# Side-chain swaps in a nanobody against a flagellar rod protein

The target is the flagellar basal body rod protein N-terminal domain-containing protein from Zooshikella.

Target sequence: MSLLLETSTVSLLNKFLEGTLLEHKLIANNIANVDTQGYKAKTIKTNNNFTALINSLDNSHSSQSAINSIKQWVPEHNIQSDSTASKIELEKELAKLSKNVIHYQAILTAKSKLNNMLTLAIKEGKS

Starting nanobody, numbered sequentially rather than by an antibody scheme: QVQLVESGGGLVQPGGSLRLSCAASGSGGMVLFSGWYRQAPGKQRELVAHIFILGITVYADSVKGRFTISRDNAKNTVYLQMNSLKPEDTAVYYCNEVQAEIPSGSSRHQRFYYSWGQGTQVTVSS

Here is the predicted structure of the unmutated complex.
Amino acid sequence: MSLLLETSTVSLLNKFLEGTLLEHKLIANNIANVDTQGYKAKTIKTNNNFTALINSLDNSHSSQSAINSIKQWVPEHNIQSDSTASKIELEKELAKLSKNVIHYQAILTAKSKLNNMLTLAIKEGKS
Amino acid sequence: QVQLVESGGGLVQPGGSLRLSCAASGSGGMVLFSGWYRQAPGKQRELVAHIFILGITVYADSVKGRFTISRDNAKNTVYLQMNSLKPEDTAVYYCNEVQAEIPSGSSRHQRFYYSWGQGTQVTVSS
Repeated sequence: MSLLLETSTVSLLNKFLEGTLLEHKLIANNIANVDTQGYKAKTIKTNNNFTALINSLDNSHSSQSAINSIKQWVPEHNIQSDSTASKIELEKELAKLSKNVIHYQAILTAKSKLNNMLTLAIKEGKS
Repeated sequence: QVQLVESGGGLVQPGGSLRLSCAASGSGGMVLFSGWYRQAPGKQRELVAHIFILGITVYADSVKGRFTISRDNAKNTVYLQMNSLKPEDTAVYYCNEVQAEIPSGSSRHQRFYYSWGQGTQVTVSS
């Protein structure tokens, strides 16, 4: 049923939003500590499943394996420290933050549009 | 060369409210985001809230639902409304602002201007 599929898509977008928000906070804290002695930048180990979901939404192809993998992904378990750099590069972190905000906005927009579509489907089912 | 001045900190009882202000002066590029960070004694500075030029906001989990960030572009001032304050909110609060040089690029060569205020103390205790 198309309503059940769209509800499952909202669940996946919520998972991506969760990861994007955690990433935002990590980048912001890296930036806040650029001059903190001994601070090592933290990132989320991302996988290709976010890209696969976005591609699925664009072209109607999705893999159940990719969907299940995204649903099992726990952002907090995938935080890693940069062990190779001795110093945070502020301009690189600011660029990452800008990209993250664009991504966050895209996810919020997608959720809003999907919720509007689900609301219309419910109203049409009543008439 | 953007200068930031925080105000509005103080002593408040648990459950109380404060409103922080951060006034920006000087010249710079296009504001990308403004935000509030805090640092408790013996801890690292952490994000409290960001607000972006299009009004998108991000909050730390510990303050979501209690704090609200807003910006008055006409006054070049960002605010943090803090409600339902808890002893663990005790910290020095710093505002920051990041601006992008116009026109902005998408590469690591994008130039940014990055400014911090001097901080304002917030103390929540009975």

All structures and binding effects here are computed, not measured, and may be mistaken.

## 1. F52L

Does F52L leave binding intact relative to the starting design, our first reference?

Prediction: Yes, and it improves binding greatly. In CDR2, phenylalanine lies against target H24 and V101, while leucine keeps only V101. Nearby, binder L54 gains a backbone hydrogen bond to target Q105, and binder H50 stops packing against target H24. The smaller side chain may let the loop settle more favorably. This candidate becomes the reference.

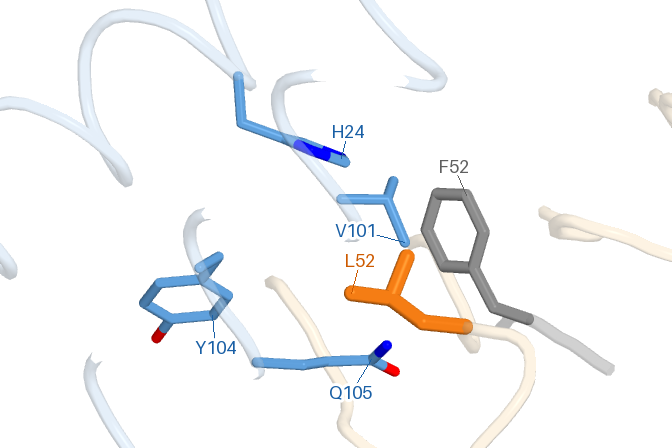
F52L, with the old side chain in gray, the new one in orange, and target H24, V101, Y104 and Q105 in blue. In every panel, a dashed line is a polar contact in that particular model; a bond that most other predictions lack is treated as absent in the text.

## 2. Y114W

True or false: Y114W would cost the nanobody some binding.

Prediction: False; binding is retained. This CDR3 tyrosine touches target I31, L90 and L94 and hydrogen-bonds to the I31 backbone. Tryptophan loses that bond and the L90 contact, while binder I53 gains a backbone hydrogen bond to target Q105, perhaps compensating. The reference keeps Y114.

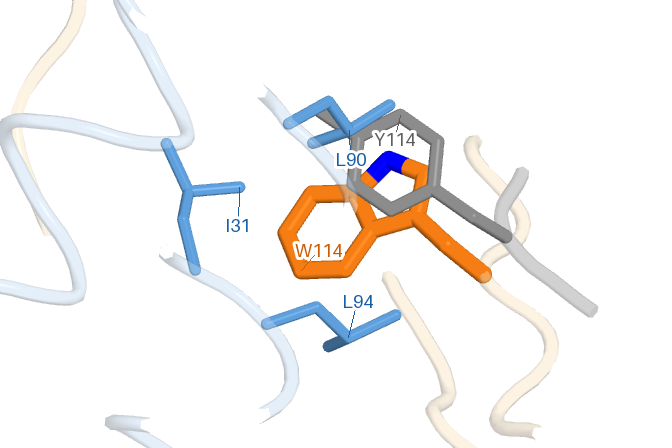
Y114W beside target I31, L90 and L94.

## 3. V58R

Is the V58R candidate expected to bind more strongly?

Prediction: No, it appears to bind more weakly. The CDR2 valine nestles against target L21, H24 and K25. With arginine, the nanobody sits differently, and the new residue meets target A28, N29 and A32, hydrogen-bonding to N29. A long, positive side chain probably fits poorly beside target K25. V58 stays.

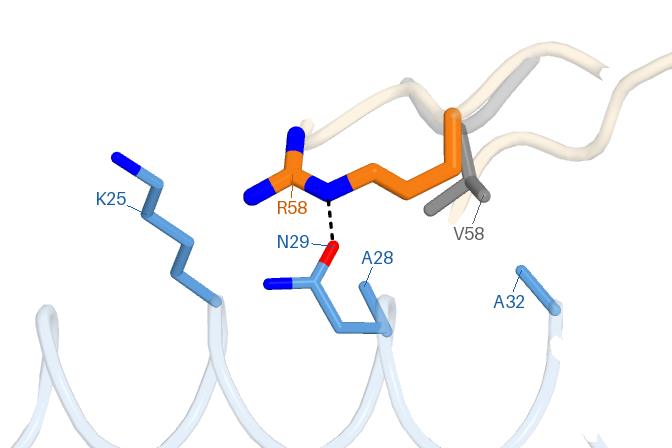
V58R with target K25, A28, N29 and A32, the old binder laid onto the new pose.

## 4. P103D

If the reference acquires P103D, which way would binding move?

Prediction: Probably nowhere; it stays flat. Neither proline nor aspartate makes lasting contact with the target from this CDR3 position, which may be why the added charge matters little. The swap is not kept.

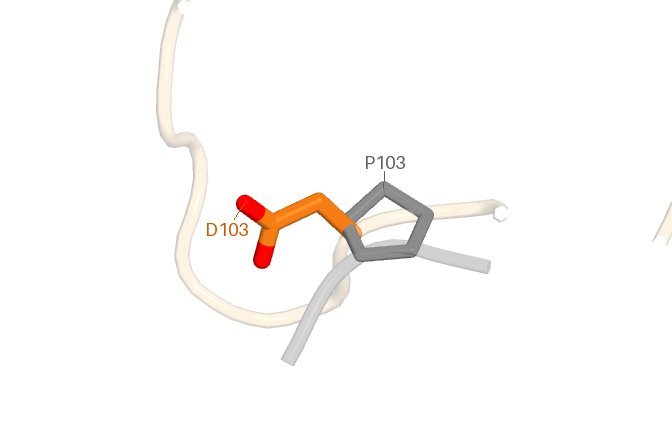
P103D, with no target residue near enough to draw.

## 5. L52I

Does binding hold up after L52I?

Prediction: No, it is severely impaired. Isoleucine still touches target V101, but binder L54 loses its backbone hydrogen bond to target Q105. Isoleucine matches leucine in size but branches closer to the backbone, which could push CDR2 out of position. The reference keeps L52.

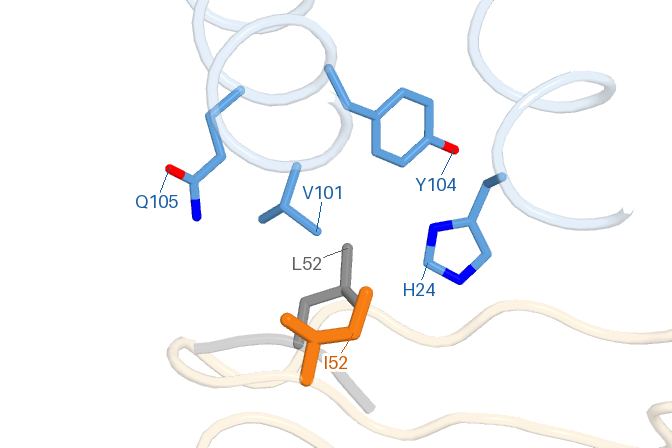
L52I among target H24, V101, Y104 and Q105.

## 6. Y59A

True or false: Y59A would weaken the nanobody's hold on the target.

Prediction: False; binding is about the same. This CDR2 tyrosine hydrogen-bonds to target K25 through its backbone, whereas alanine only grazes K25. Neither the ring nor that bond seems essential. The reference is unchanged.

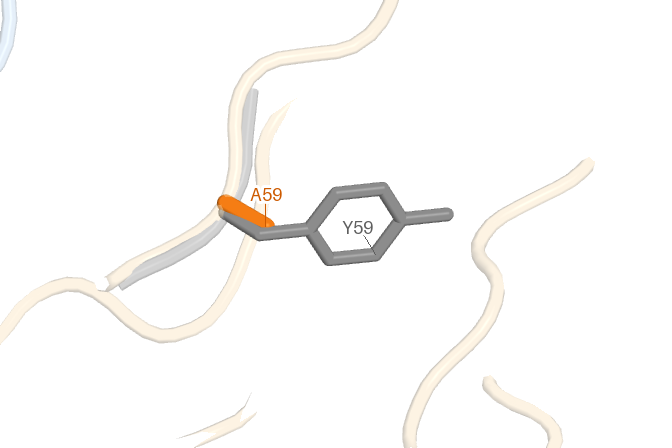
Y59A, shown without target residues.

## 7. H50Y

Is the H50Y candidate predicted to bind more tightly?

Prediction: No, it appears to bind far more weakly. Binder H50, in CDR2, hydrogen-bonds to target H24. With tyrosine, the nanobody cannot be placed reliably, so its new contacts are unknown. The longer side chain may crowd the site or fail to reproduce the bond. H50 stays.

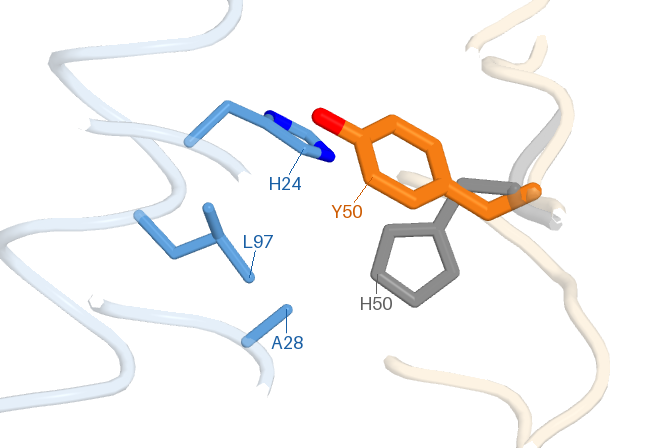
H50Y laid onto the earlier design's pose, with target H24, A28 and L97.

## 8. Y114L

Suppose the reference takes on Y114L: where does binding go?

Prediction: Upward, most likely. Leucine keeps the contact with target L94 but gives up tyrosine's contacts with target I31 and L90, including the hydrogen bond. These losses do not explain the gain. Since tryptophan performs like tyrosine, a smaller nonpolar side chain may simply fit this hydrophobic patch better than a ring. This candidate becomes the reference.

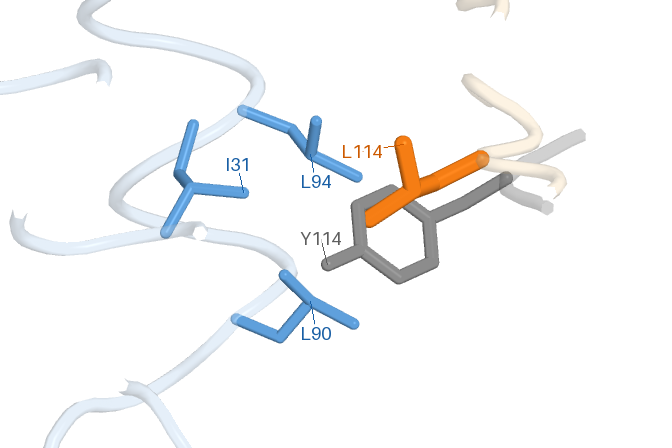
Y114L next to target I31, L90 and L94.

## 9. F33L

Does F33L preserve binding?

Prediction: Yes, and it improves it. In CDR1, phenylalanine rests on target L97 and V101, and leucine on L97 alone. Binder H50 meanwhile regains its packing against target H24. Removing the ring may give H50 room while keeping a nonpolar partner for target L97. F33L joins F52L and Y114L in the reference.

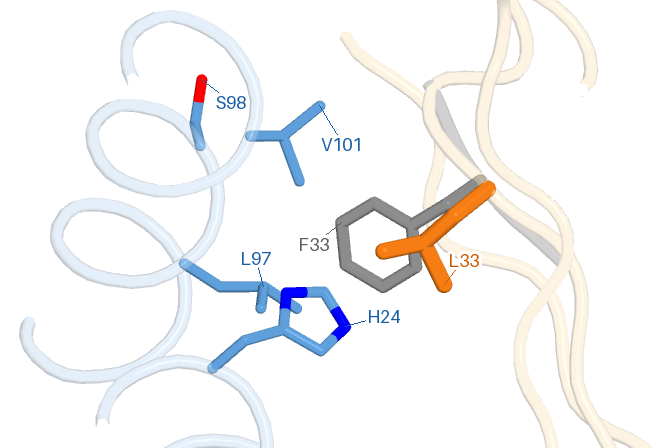
F33L with target H24, L97, S98 and V101.

## 10. F112V

True or false: F112V would sacrifice some binding.

Prediction: False; binding holds steady. This CDR3 phenylalanine spans target L94, A95 and S98, while the shorter valine reaches only L94. The ring's wider coverage apparently adds little. The reference keeps F112.

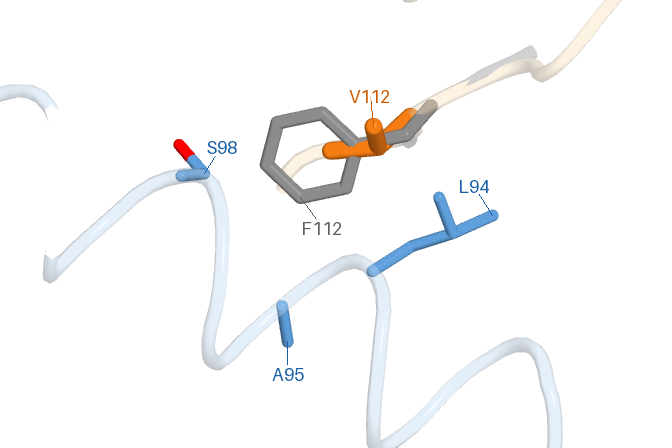
F112V beside target L94, A95 and S98.

## 11. Y59F

Should the Y59F candidate bind more strongly than the reference?

Prediction: No, it appears comparable. Phenylalanine lacks tyrosine's hydroxyl, but the hydrogen bond to target K25 comes from the binder's backbone and survives. As with alanine, the side chain seems to matter little. Y59 stays.

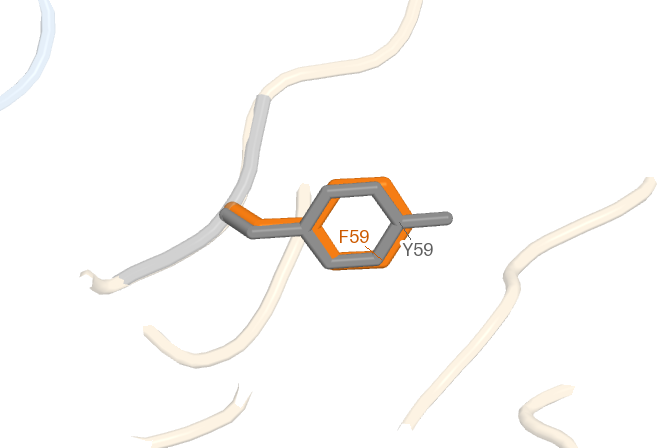
Y59F, with no target residue in view.

## 12. F112Q

Were the reference to carry F112Q, how would binding shift?

Prediction: Probably not at all. Glutamine keeps phenylalanine's contacts with target L94 and S98 and loses A95. Although its tip is polar, its methylene groups may supply enough packing. The swap is not carried forward.

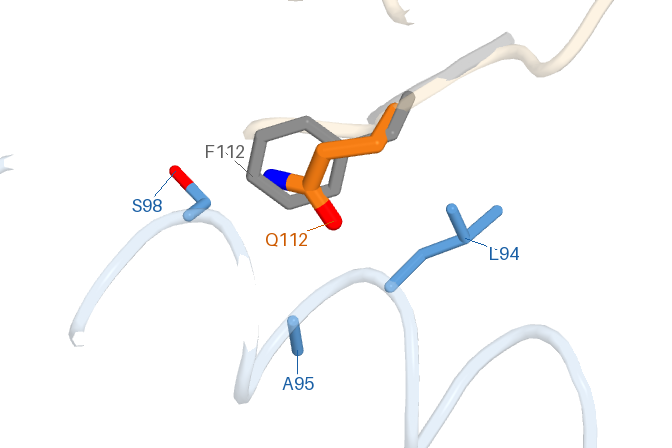
F112Q near target L94, A95 and S98.

## 13. H109R

Does H109R leave binding intact?

Prediction: Yes, essentially untouched. This CDR3 histidine has no consistent partner on the target, and arginine only brushes target E91. The opposite charges could attract, but so glancing an approach seems to add little. H109 stays.

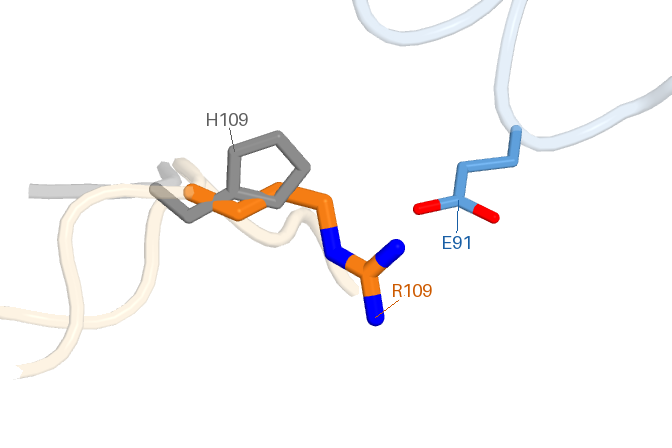
H109R with target E91.

## 14. F112M

True or false: F112M would loosen binding.

Prediction: False; binding is maintained. Flexible, nonpolar methionine lies along target L94 and S98, without the ring's contact with target A95. That contact again looks dispensable. The reference stands.

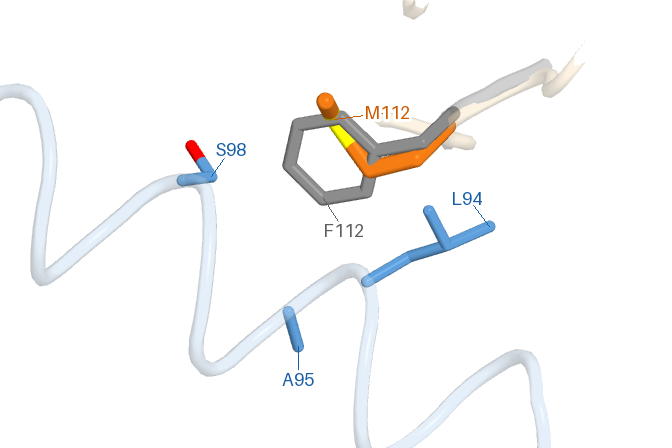
F112M alongside target L94, A95 and S98.

## 15. F112L

Is stronger binding expected from F112L?

Prediction: No, it looks much the same. Leucine also retains target L94 and S98 and drops A95. Trading a ring for leucine, favorable at binder positions 33, 52 and 114, brings no clear benefit at this apparently tolerant site. F112 remains.

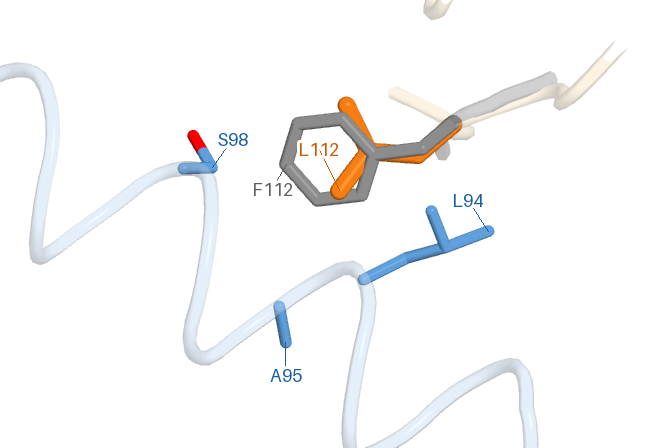
F112L with target L94, A95 and S98.

## 16. L52N

If L52N enters the reference, in which direction would binding move?

Prediction: Sharply downward, most likely. In the current reference, leucine sits against target V101 and Q105. The asparagine candidate has no dependable modelled placement, so its contacts cannot be compared. Asparagine resembles leucine in shape, but its polar amide is probably a poor partner for target V101. L52 stays.

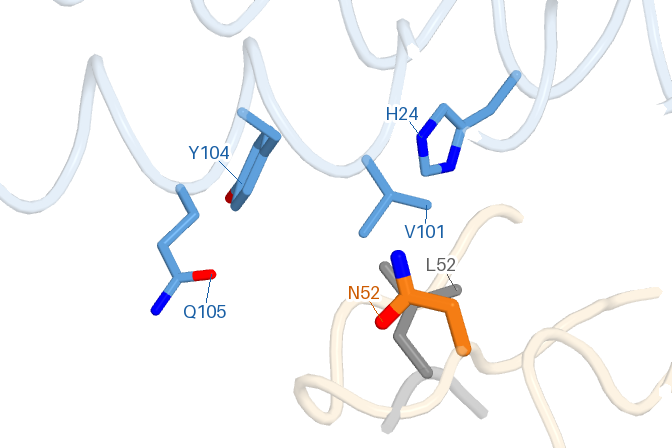
L52N with target H24, V101, Y104 and Q105.

## What this target wants from a binder

The best design carries F33L+F52L+Y114L. It is predicted to bind far better than the starting nanobody, with moderate confidence in the modelled interface.

Final sequence: QVQLVESGGGLVQPGGSLRLSCAASGSGGMVLLSGWYRQAPGKQRELVAHILILGITVYADSVKGRFTISRDNAKNTVYLQMNSLKPEDTAVYYCNEVQAEIPSGSSRHQRFYLSWGQGTQVTVSS

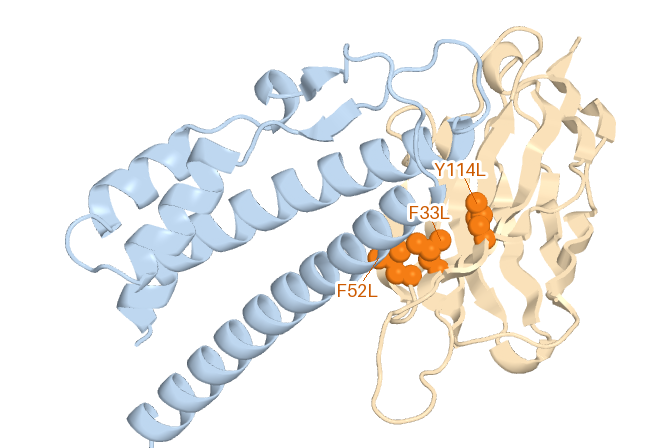
The whole final complex, with the target in pale blue, the binder in pale orange and the side chains of F33L+F52L+Y114L as orange spheres.

The predictions favor medium-sized nonpolar side chains against the target's helices: binder L33 on target L97, binder L52 on target V101 and Q105, and binder L114 on target L90 and L94. Position 52 is particularly selective, with leucine far ahead of phenylalanine, isoleucine and asparagine, perhaps because it supports the backbone hydrogen bond from binder L54 to target Q105. The predictions also favor keeping binder H50 as a hydrogen-bond partner for target H24, and compact binder V58 against target L21, H24 and K25.

The framework supplies another part of the modelled interface, though no candidate tests it. Binder Y37, R45, L47 and W116 together cover target A28 and A32, and binder D61 forms a salt bridge with target K25. Also untested are binder I56, against target Y104, Q105 and L108, and binder V98, against target L94.

Binder positions 59, 103, 109 and 112 accept the swaps tried with little change in predicted binding. The choices to avoid, as computed, are aromatic rings at 33, 52 and 114, isoleucine or asparagine at 52, tyrosine at 50 and arginine at 58. At this site, the predictions seem to favor a side chain that fits over one that merely touches more of the target.